Researcher: The target is a response regulator receiver domain-containing protein from Flavobacteriaceae: MNIEVVIIDDDKILRKILTRIIQICDIAEKPLQFENGADALDFFVKENDKFKRRIIFLDINMPKMDGWEFIEKMDKHQLLHNQELFLLTSSIDKLDHVRAEQNPLIKEILIKPLTIDKLKSLSFLVH

The starting nanobody, numbered sequentially, is: QVQLQESGGGLVQAGGSLRLSCAASGSISIYLFTGWYRQAPGKEREFVAAIFDDGSIDYADSVKGRFTISRDNAKNTVYLQMNSLKPEDTAVYYCAVLRLNDTLEFYWGQGTQVTVSS

Modelled complex:
């Protein structure tokens, strides 16, 4: 069973790496991709489907709208409670990790790049 | 473990050409990513070109049309043909790979200097 996956990250190469890993693990064939939070937000608000379940990989540091602002605006539209939201970071910044742990809308904060073993463990959540 | 050795760098006049090579050693696994990055003095390392495991190729906008990445699977070697070189291409060029089925860490070569004089 394919689940719909969304990748929100301004780094084209990292999005492609994650896309290839998702495909290799048979989780999805064509993840939706956005290069910033604003474009992703526009898509989700326009769709306005509060019950569709997705895995969302969300980069924290992006131009236009960062990952934290994206979460806030999605929550205001009530578009996150059915989502499996994972934050991606390139750093071990303790403030970001503490902030993520305190937010029940966030499943986990992960260090980029995501390992194949970690991604396979996430596919269990959707079956 | 993967060890990478770049070669082919040097000094060239603007408008000239160079061909970089990156030879990999050790046991071969499927490479998810094989590519080139570069770093100019005082700047962060930036993407140049890559070949992915599905054969797709990506270039940075700044080199598209001038640089060509290729590989020889029999020799376990990736190449970067650099044409129409500009002074802003001056940098240390690094080969990078990402192995499938391991912890996804980039393996980096030691780098080769490319200097383009005006």
């Amino acid at each position: 069973m394919n689940i719909e996956v969304v990748i929100i990250d301004d780094d084209k190469i990292l999005r492609k790496i994650l896309t290839r890993i998702i495909q290799i693990c048979d989780i999805a064939e064509k993840p939706l991709q956005f290069e910033n939070g604003a474009d992703a937000l526009d898509f989700f608000v326009k769709e306005n489907d509060k019950f569709k379940r997705r895995i969302i990989f969300l980069d924290i540091n992006m131009p236009k709208m960062d990952g934290w602002e994206f979460i806030e605006k999605m929550d205001k539209h009530q578009l996150l409670h059915n989502q499996e939201l994972f934050l991606l970071t390139s750093s071990i910044d303790k403030l970001d990790h503490v902030r993520a742990e305190q937010n029940p809308l966030i499943k986990e904060i992960l260090i980029k790049p995501l390992t194949i073993d970690k991604l396979k463990s996430l596919s269990f959540l959707v079956h | 473990q993967v060890q990478l050795q770049e070669s082919g760098g040097g000094l060239v006049q603007a408008g000239g050409s160079l061909r970089l090579s990156c030879a990999a050693s050790g046991s071969i696994s499927i490479y998810l990513f094989t590519g080139w990055y570069r770093q100019a003095p005082g700047k962060e390392r930036e993407f140049v070109a890559a070949i992915f495991d599905d054969g797709s190729i990506d270039y940075a906008d700044s080199v598209k049309g001038r640089f060509t990445i290729s590989r020889d699977n029999a020799k376990n070697t990736v190449y970067l043909q650099m044409n129409s070189l500009k002074p802003e291409d001056t940098a240390v060029y690094y080969c990078a790979v990402l192995r499938l089925n391991d912890t996804l860490e980039f393996y980096w070569g030691q780098g080769t200097q490319v200097t383009v004089s005006s």

Modeller: All structures and changes in binding here come from prediction, not measurement.

Researcher: What does F33I+F52Q+F106V do to the nanobody?

Modeller: It is predicted to be strongly deleterious, so the starting design remains the parent. The three phenylalanines, one from each CDR, together cover target I13, K16 and I17. The mutant has no reliable pose, but smaller or more polar side chains probably cover this largely hydrophobic patch poorly.

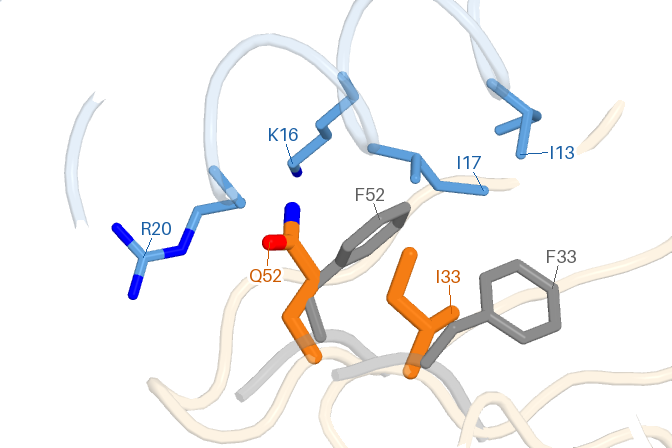
F52Q and F33I laid onto the parent's pose, with old side chains gray, new ones orange and target I13, K16, I17 and R20 blue. The close-ups each come from a single predicted structure, whose polar contacts are dashed; some don't hold up in repeat predictions, and the text doesn't count them.

Researcher: And F33W+Y59A?

Modeller: That mutant is predicted to bind much more weakly and cannot be placed confidently. In the parent, F33 rests on target I13, while Y59 only grazes target K12. Tryptophan may be too bulky, though losing the tyrosine could also matter.

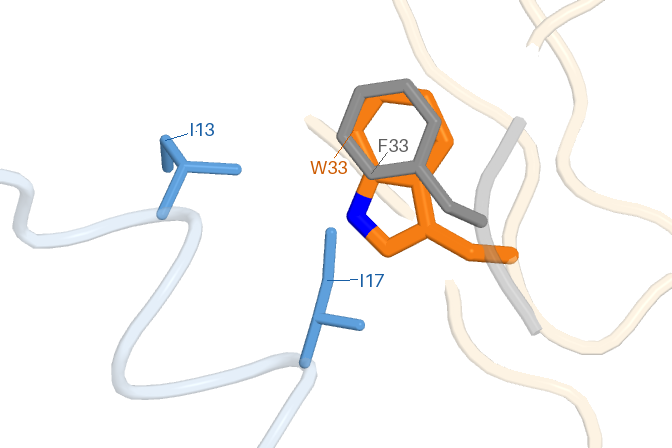
F33W beside target I13 and I17.

Researcher: What about D58E+F106Y?

Modeller: The pair is predicted to be neutral and is not kept. In CDR2, E58 retains the salt bridge to target K12 but loses the one to K16, while Y106 eases away from target I17. Some loosening at these positions seems tolerable.

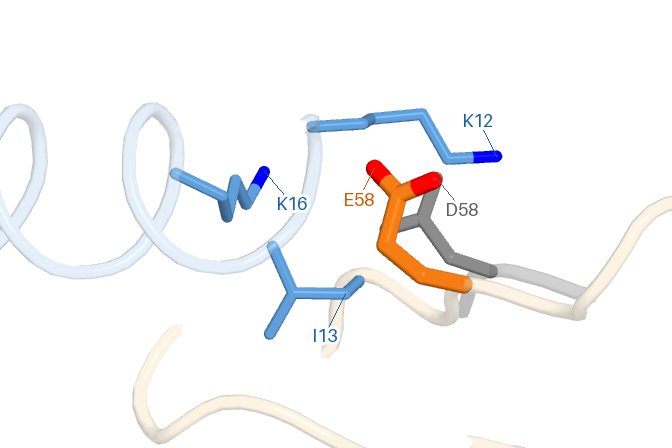
D58E with target K12, I13 and K16.

Researcher: How does F33L+D53E+L104I fare?

Modeller: It is predicted to be harmful. Binder E53 keeps its charge but loses the salt bridge to target R20, suggesting that length matters. L33 shifts from target I13 to I17, and I104 trades target I21 and T115 for I116. Any of these could contribute.

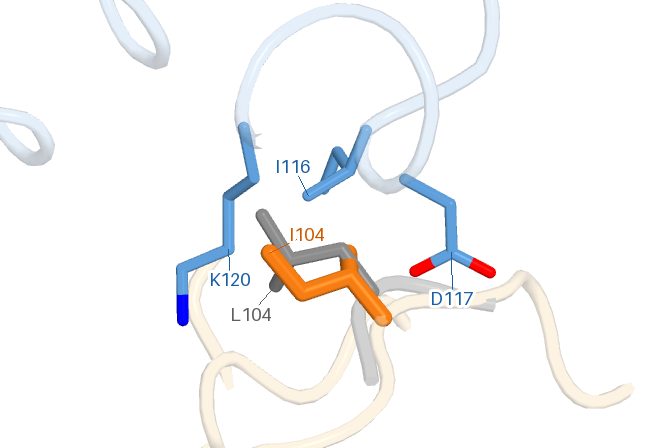
L104I near target I116, D117 and K120, with the parent laid onto the new pose.

Researcher: And D53P+L100I?

Modeller: Much weaker binding is predicted, with no dependable pose. Proline removes the binder carboxylate that pairs with target R20 and may distort CDR2. Isoleucine reshapes a CDR3 side chain that lies against target I24 and I116 in the parent.

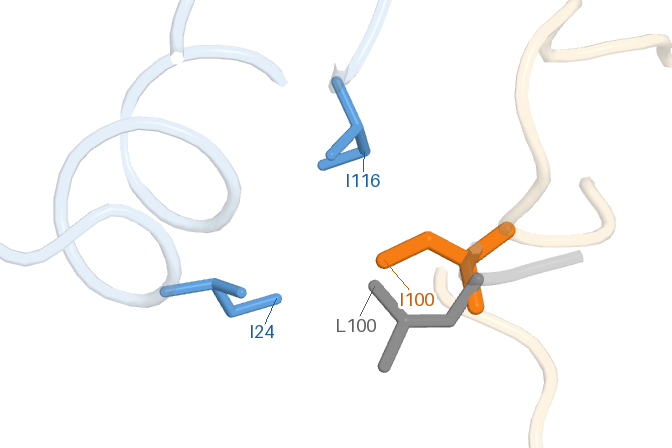
L100I beside target I24 and I116.

Researcher: What happens with L32D+L104F?

Modeller: This is predicted to be very harmful. The parent's L32 sits against target R20 and I21, and its L104 against target I21 and T115. No convincing pose emerges, but a charge beside I21 could be costly, as could a bulky ring.

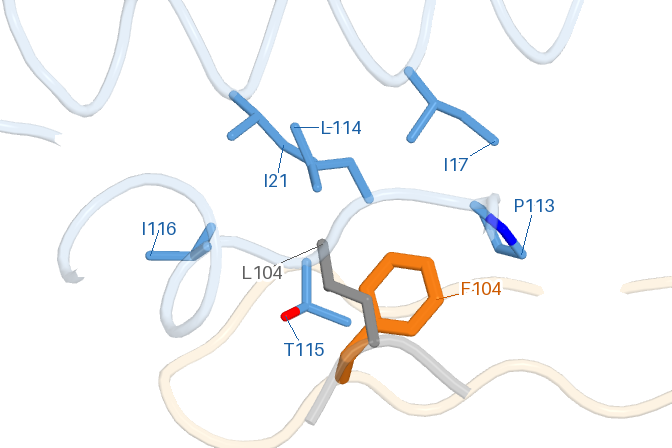
L104F with target I17, I21 and P113 through I116.

Researcher: What about L98M+T103L?

Modeller: It is predicted to be beneficial and becomes the parent. In CDR3, M98 stays on target I17, while L103 packs against target P113 where threonine only brushed T115. Binder L104 gains packing and a backbone hydrogen bond with target L114, and binder F33 reaches target I17. Broader hydrophobic contact may explain the gain, though neither mutation can be credited alone.

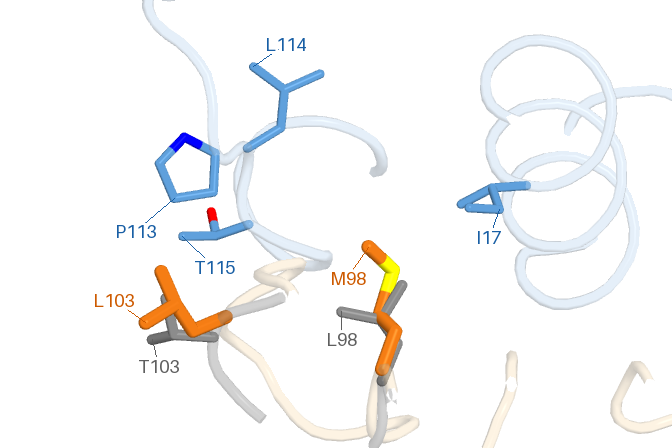
T103L and L98M with target I17, P113, L114 and T115.

Researcher: How does L32N+S56Q+D102G compare with that parent?

Modeller: It is predicted to bind far more weakly, and its placement is uncertain. The mutations put three contacts at risk: L32 against target R20 and I21, the S56 hydrogen bond to target K16, and the D102 backbone bond to target I116. Asparagine is a poor hydrophobic partner, and glycine may loosen CDR3.

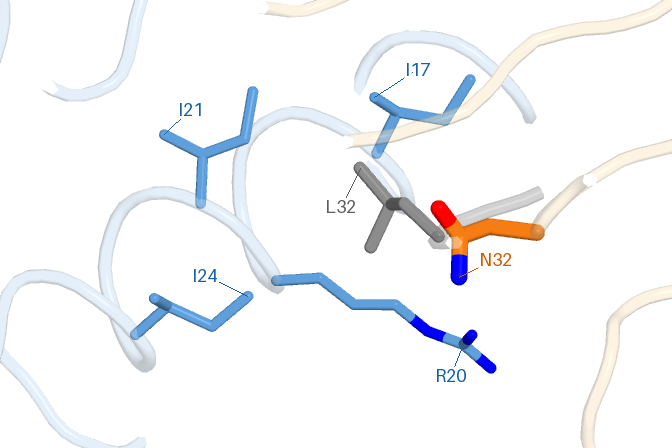
L32N with target I17, R20, I21 and I24.

Researcher: And F52M+L104P?

Modeller: That pair is predicted to be deleterious. M52 keeps target K16 and I17 and adds R20. P104, however, gives up target I21, L114 and I116, resting on P113 and T115, while binder L103 and E105 lose target P113. The backbone bond to target L114 also disappears, plausibly because proline lacks an amide hydrogen and constrains the loop.

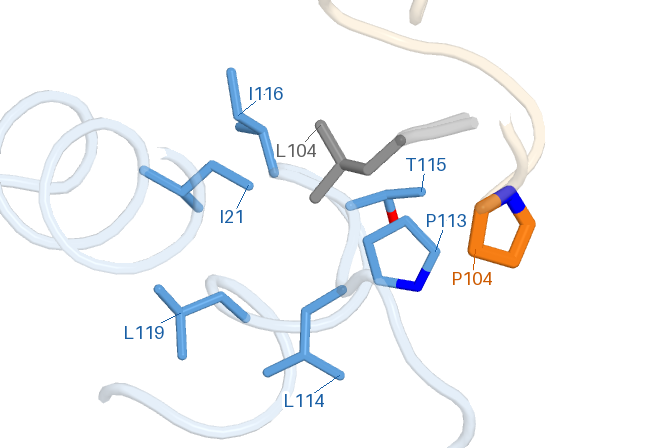
L104P with target I21, P113 through I116, and L119.

Researcher: What does M98W+E105M do?

Modeller: It is predicted to be severely harmful. W98 reaches target I21 as well as I17, but M105 largely withdraws from target P113. Binder L32 loses target I21, and binder D54 loses its packing and salt bridge with target R20. The large indole may gain its contact by displacing neighbours.

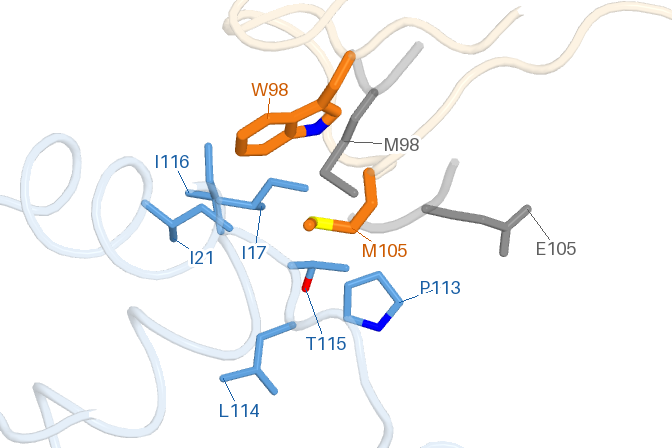
M98W and E105M with target I17, I21 and P113 through I116.

Researcher: How about D53I+L104I?

Modeller: Far weaker binding is predicted, without a trustworthy pose. I53 cannot form the salt bridge to target R20. I104 branches close to the backbone, which might disturb the parent's hydrogen bond to target L114 and the packing around it.

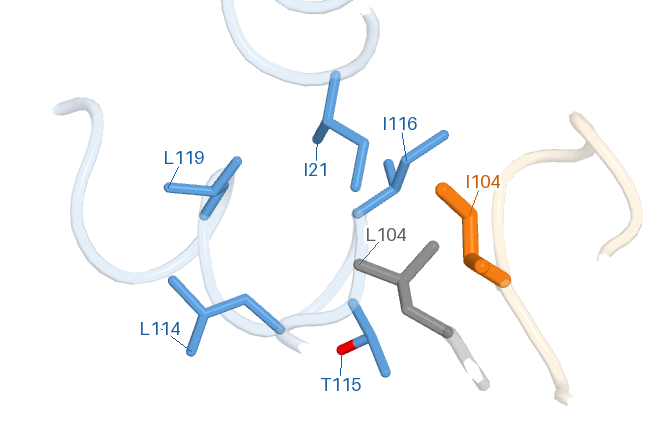
L104I with target I21, L114, T115, I116 and L119.

Researcher: And L32V+F52W+D53Q?

Modeller: The combination is predicted to be strongly deleterious. It shortens the side chain on target R20 and I21, enlarges the ring on target K16 and I17, and removes a charge that pairs with R20. With no reliable pose, the contacts cannot show which matters most.

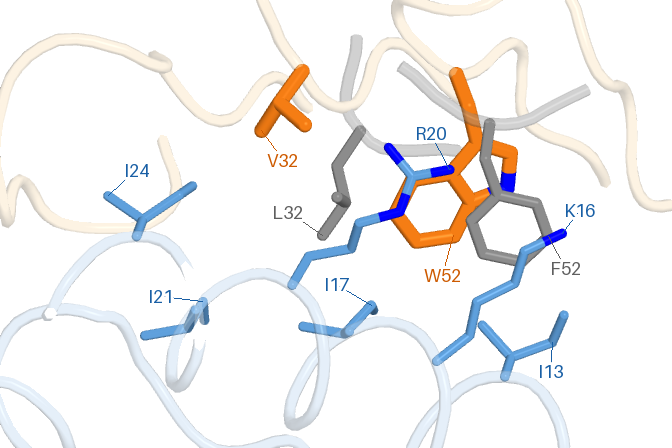
F52W and L32V with target I13, K16, I17, R20, I21 and I24.

Researcher: What happens with D54N+D58S+N101S?

Modeller: This mutant is predicted to bind more tightly and becomes the parent. N54 stays against target R20 without its salt bridge, S58 replaces bridges to target K12 and K16 with a hydrogen bond to K16, and position 101 remains peripheral. Binder S56 loses its bond to K16, but F52 gains target I13 and R20.

In CDR3, L103 leaves target P113 for I21 and takes over from L104 the backbone bond to target L114. Better packing may outweigh the lost salt bridges, which are often worth little when exposed to water.

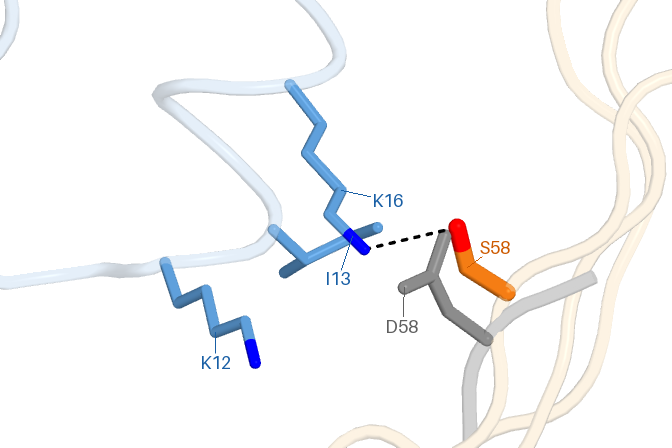
D58S with target K12, I13 and K16.

Researcher: How does F33W+D102V+L103I fare?

Modeller: It is predicted to be very harmful. W33 keeps target I17 but loses I13, and V102 settles onto target P113. I103 preserves the backbone bond and most packing, exchanging target I116 for L119. These modest shifts do not readily explain so large a drop.

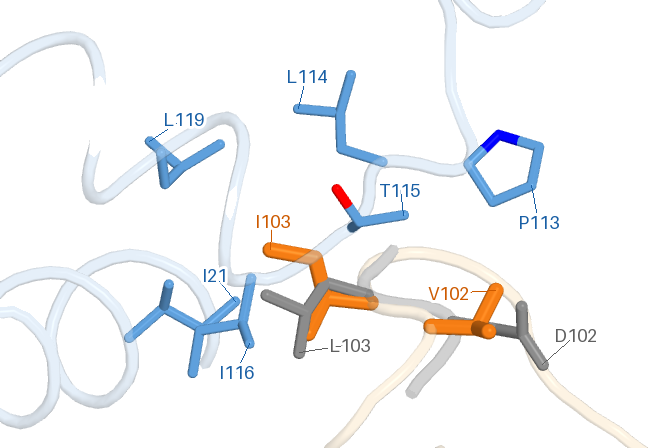
L103I and D102V with target I21, P113 through I116, and L119.

Researcher: And F33I+L103Y?

Modeller: That mutant is predicted to bind much more weakly. I33 loses target I13, and Y103 makes no stable contact where leucine holds target I21 and L114 through I116. The pose shifts, adding contacts with target K12 and I24 but breaking others with K16, K112 and P113. Tyrosine may not fit the leucine's space.

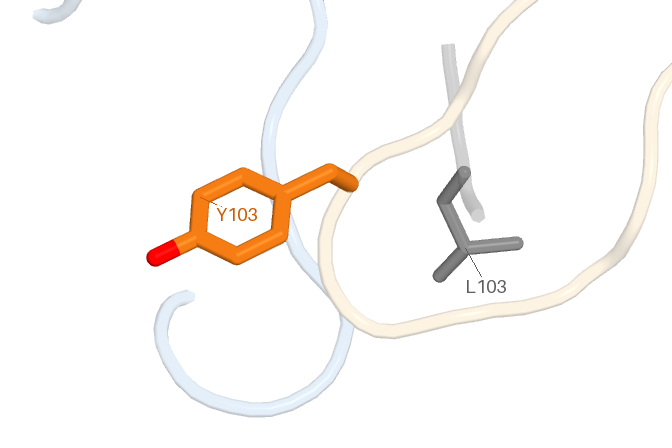
L103Y with the parent laid onto the new pose and no target residue near enough to draw.

Researcher: What about S58Q+L103V?

Modeller: It is predicted to be deleterious. Q58 touches target K16 without serine's hydrogen bond, and V103 keeps the backbone bond but loses target T115. Binder L104 gains target L114, while F52 loses target I13. Valine may be too short to fill the site.

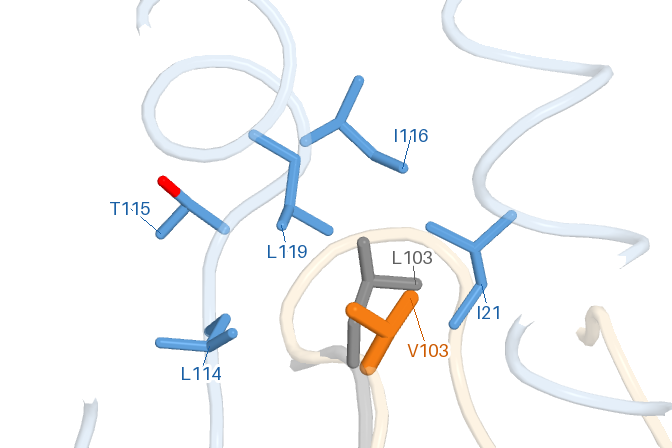
L103V with target I21, L114, T115, I116 and L119.

Researcher: And S101L+L103V?

Modeller: Weaker binding is predicted. L101, like serine, only skims the target. V103 loses the backbone bond to target L114 and its close packing. Binder L104 again gains target L114, and F52 again loses target I13. Both V103 mutants suggest a preference for leucine, though neither isolates it.

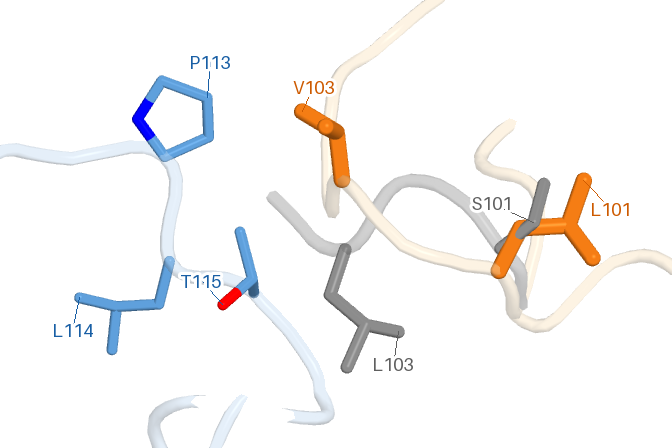
L103V and S101L near target P113, L114 and T115, with the parent laid onto the new pose.

Researcher: Which design comes out best overall?

Modeller: The one carrying D54N+D58S+L98M+N101S+T103L, which has a confidently modelled interface and is predicted to bind much more tightly than the start: QVQLQESGGGLVQAGGSLRLSCAASGSISIYLFTGWYRQAPGKEREFVAAIFDNGSISYADSVKGRFTISRDNAKNTVYLQMNSLKPEDTAVYYCAVMRLSDLLEFYWGQGTQVTVSS

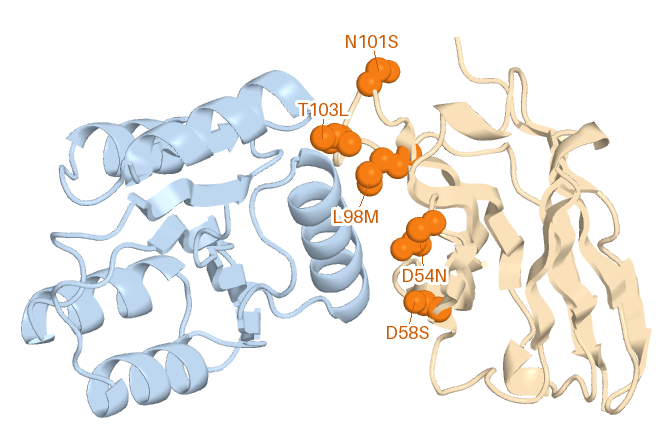
The final complex, with the target pale blue, the binder pale orange and side chains that differ from the start as orange spheres.

Researcher: What does this target want from a binder?

Modeller: The predictions favor hydrophobic cover for the target's helical I13, I17, I21 and I24, supplied by binder L32, F33, F47, F52, M98 and F106. In CDR3 they favor leucines at 103 and 104 against target I21, with a backbone hydrogen bond to target L114 and E105 on target P113. Among polar positions, they favor aspartate at 53 for target R20, while small neutral side chains can serve at 54 and 58.

They disfavor polar residues at 32, replacing F33, F52 or D53, tryptophan at 98, and exchanging leucine 103 or 104 for beta-branched or ring-containing residues. Since every mutant combines mutations, each single-position preference remains an inference.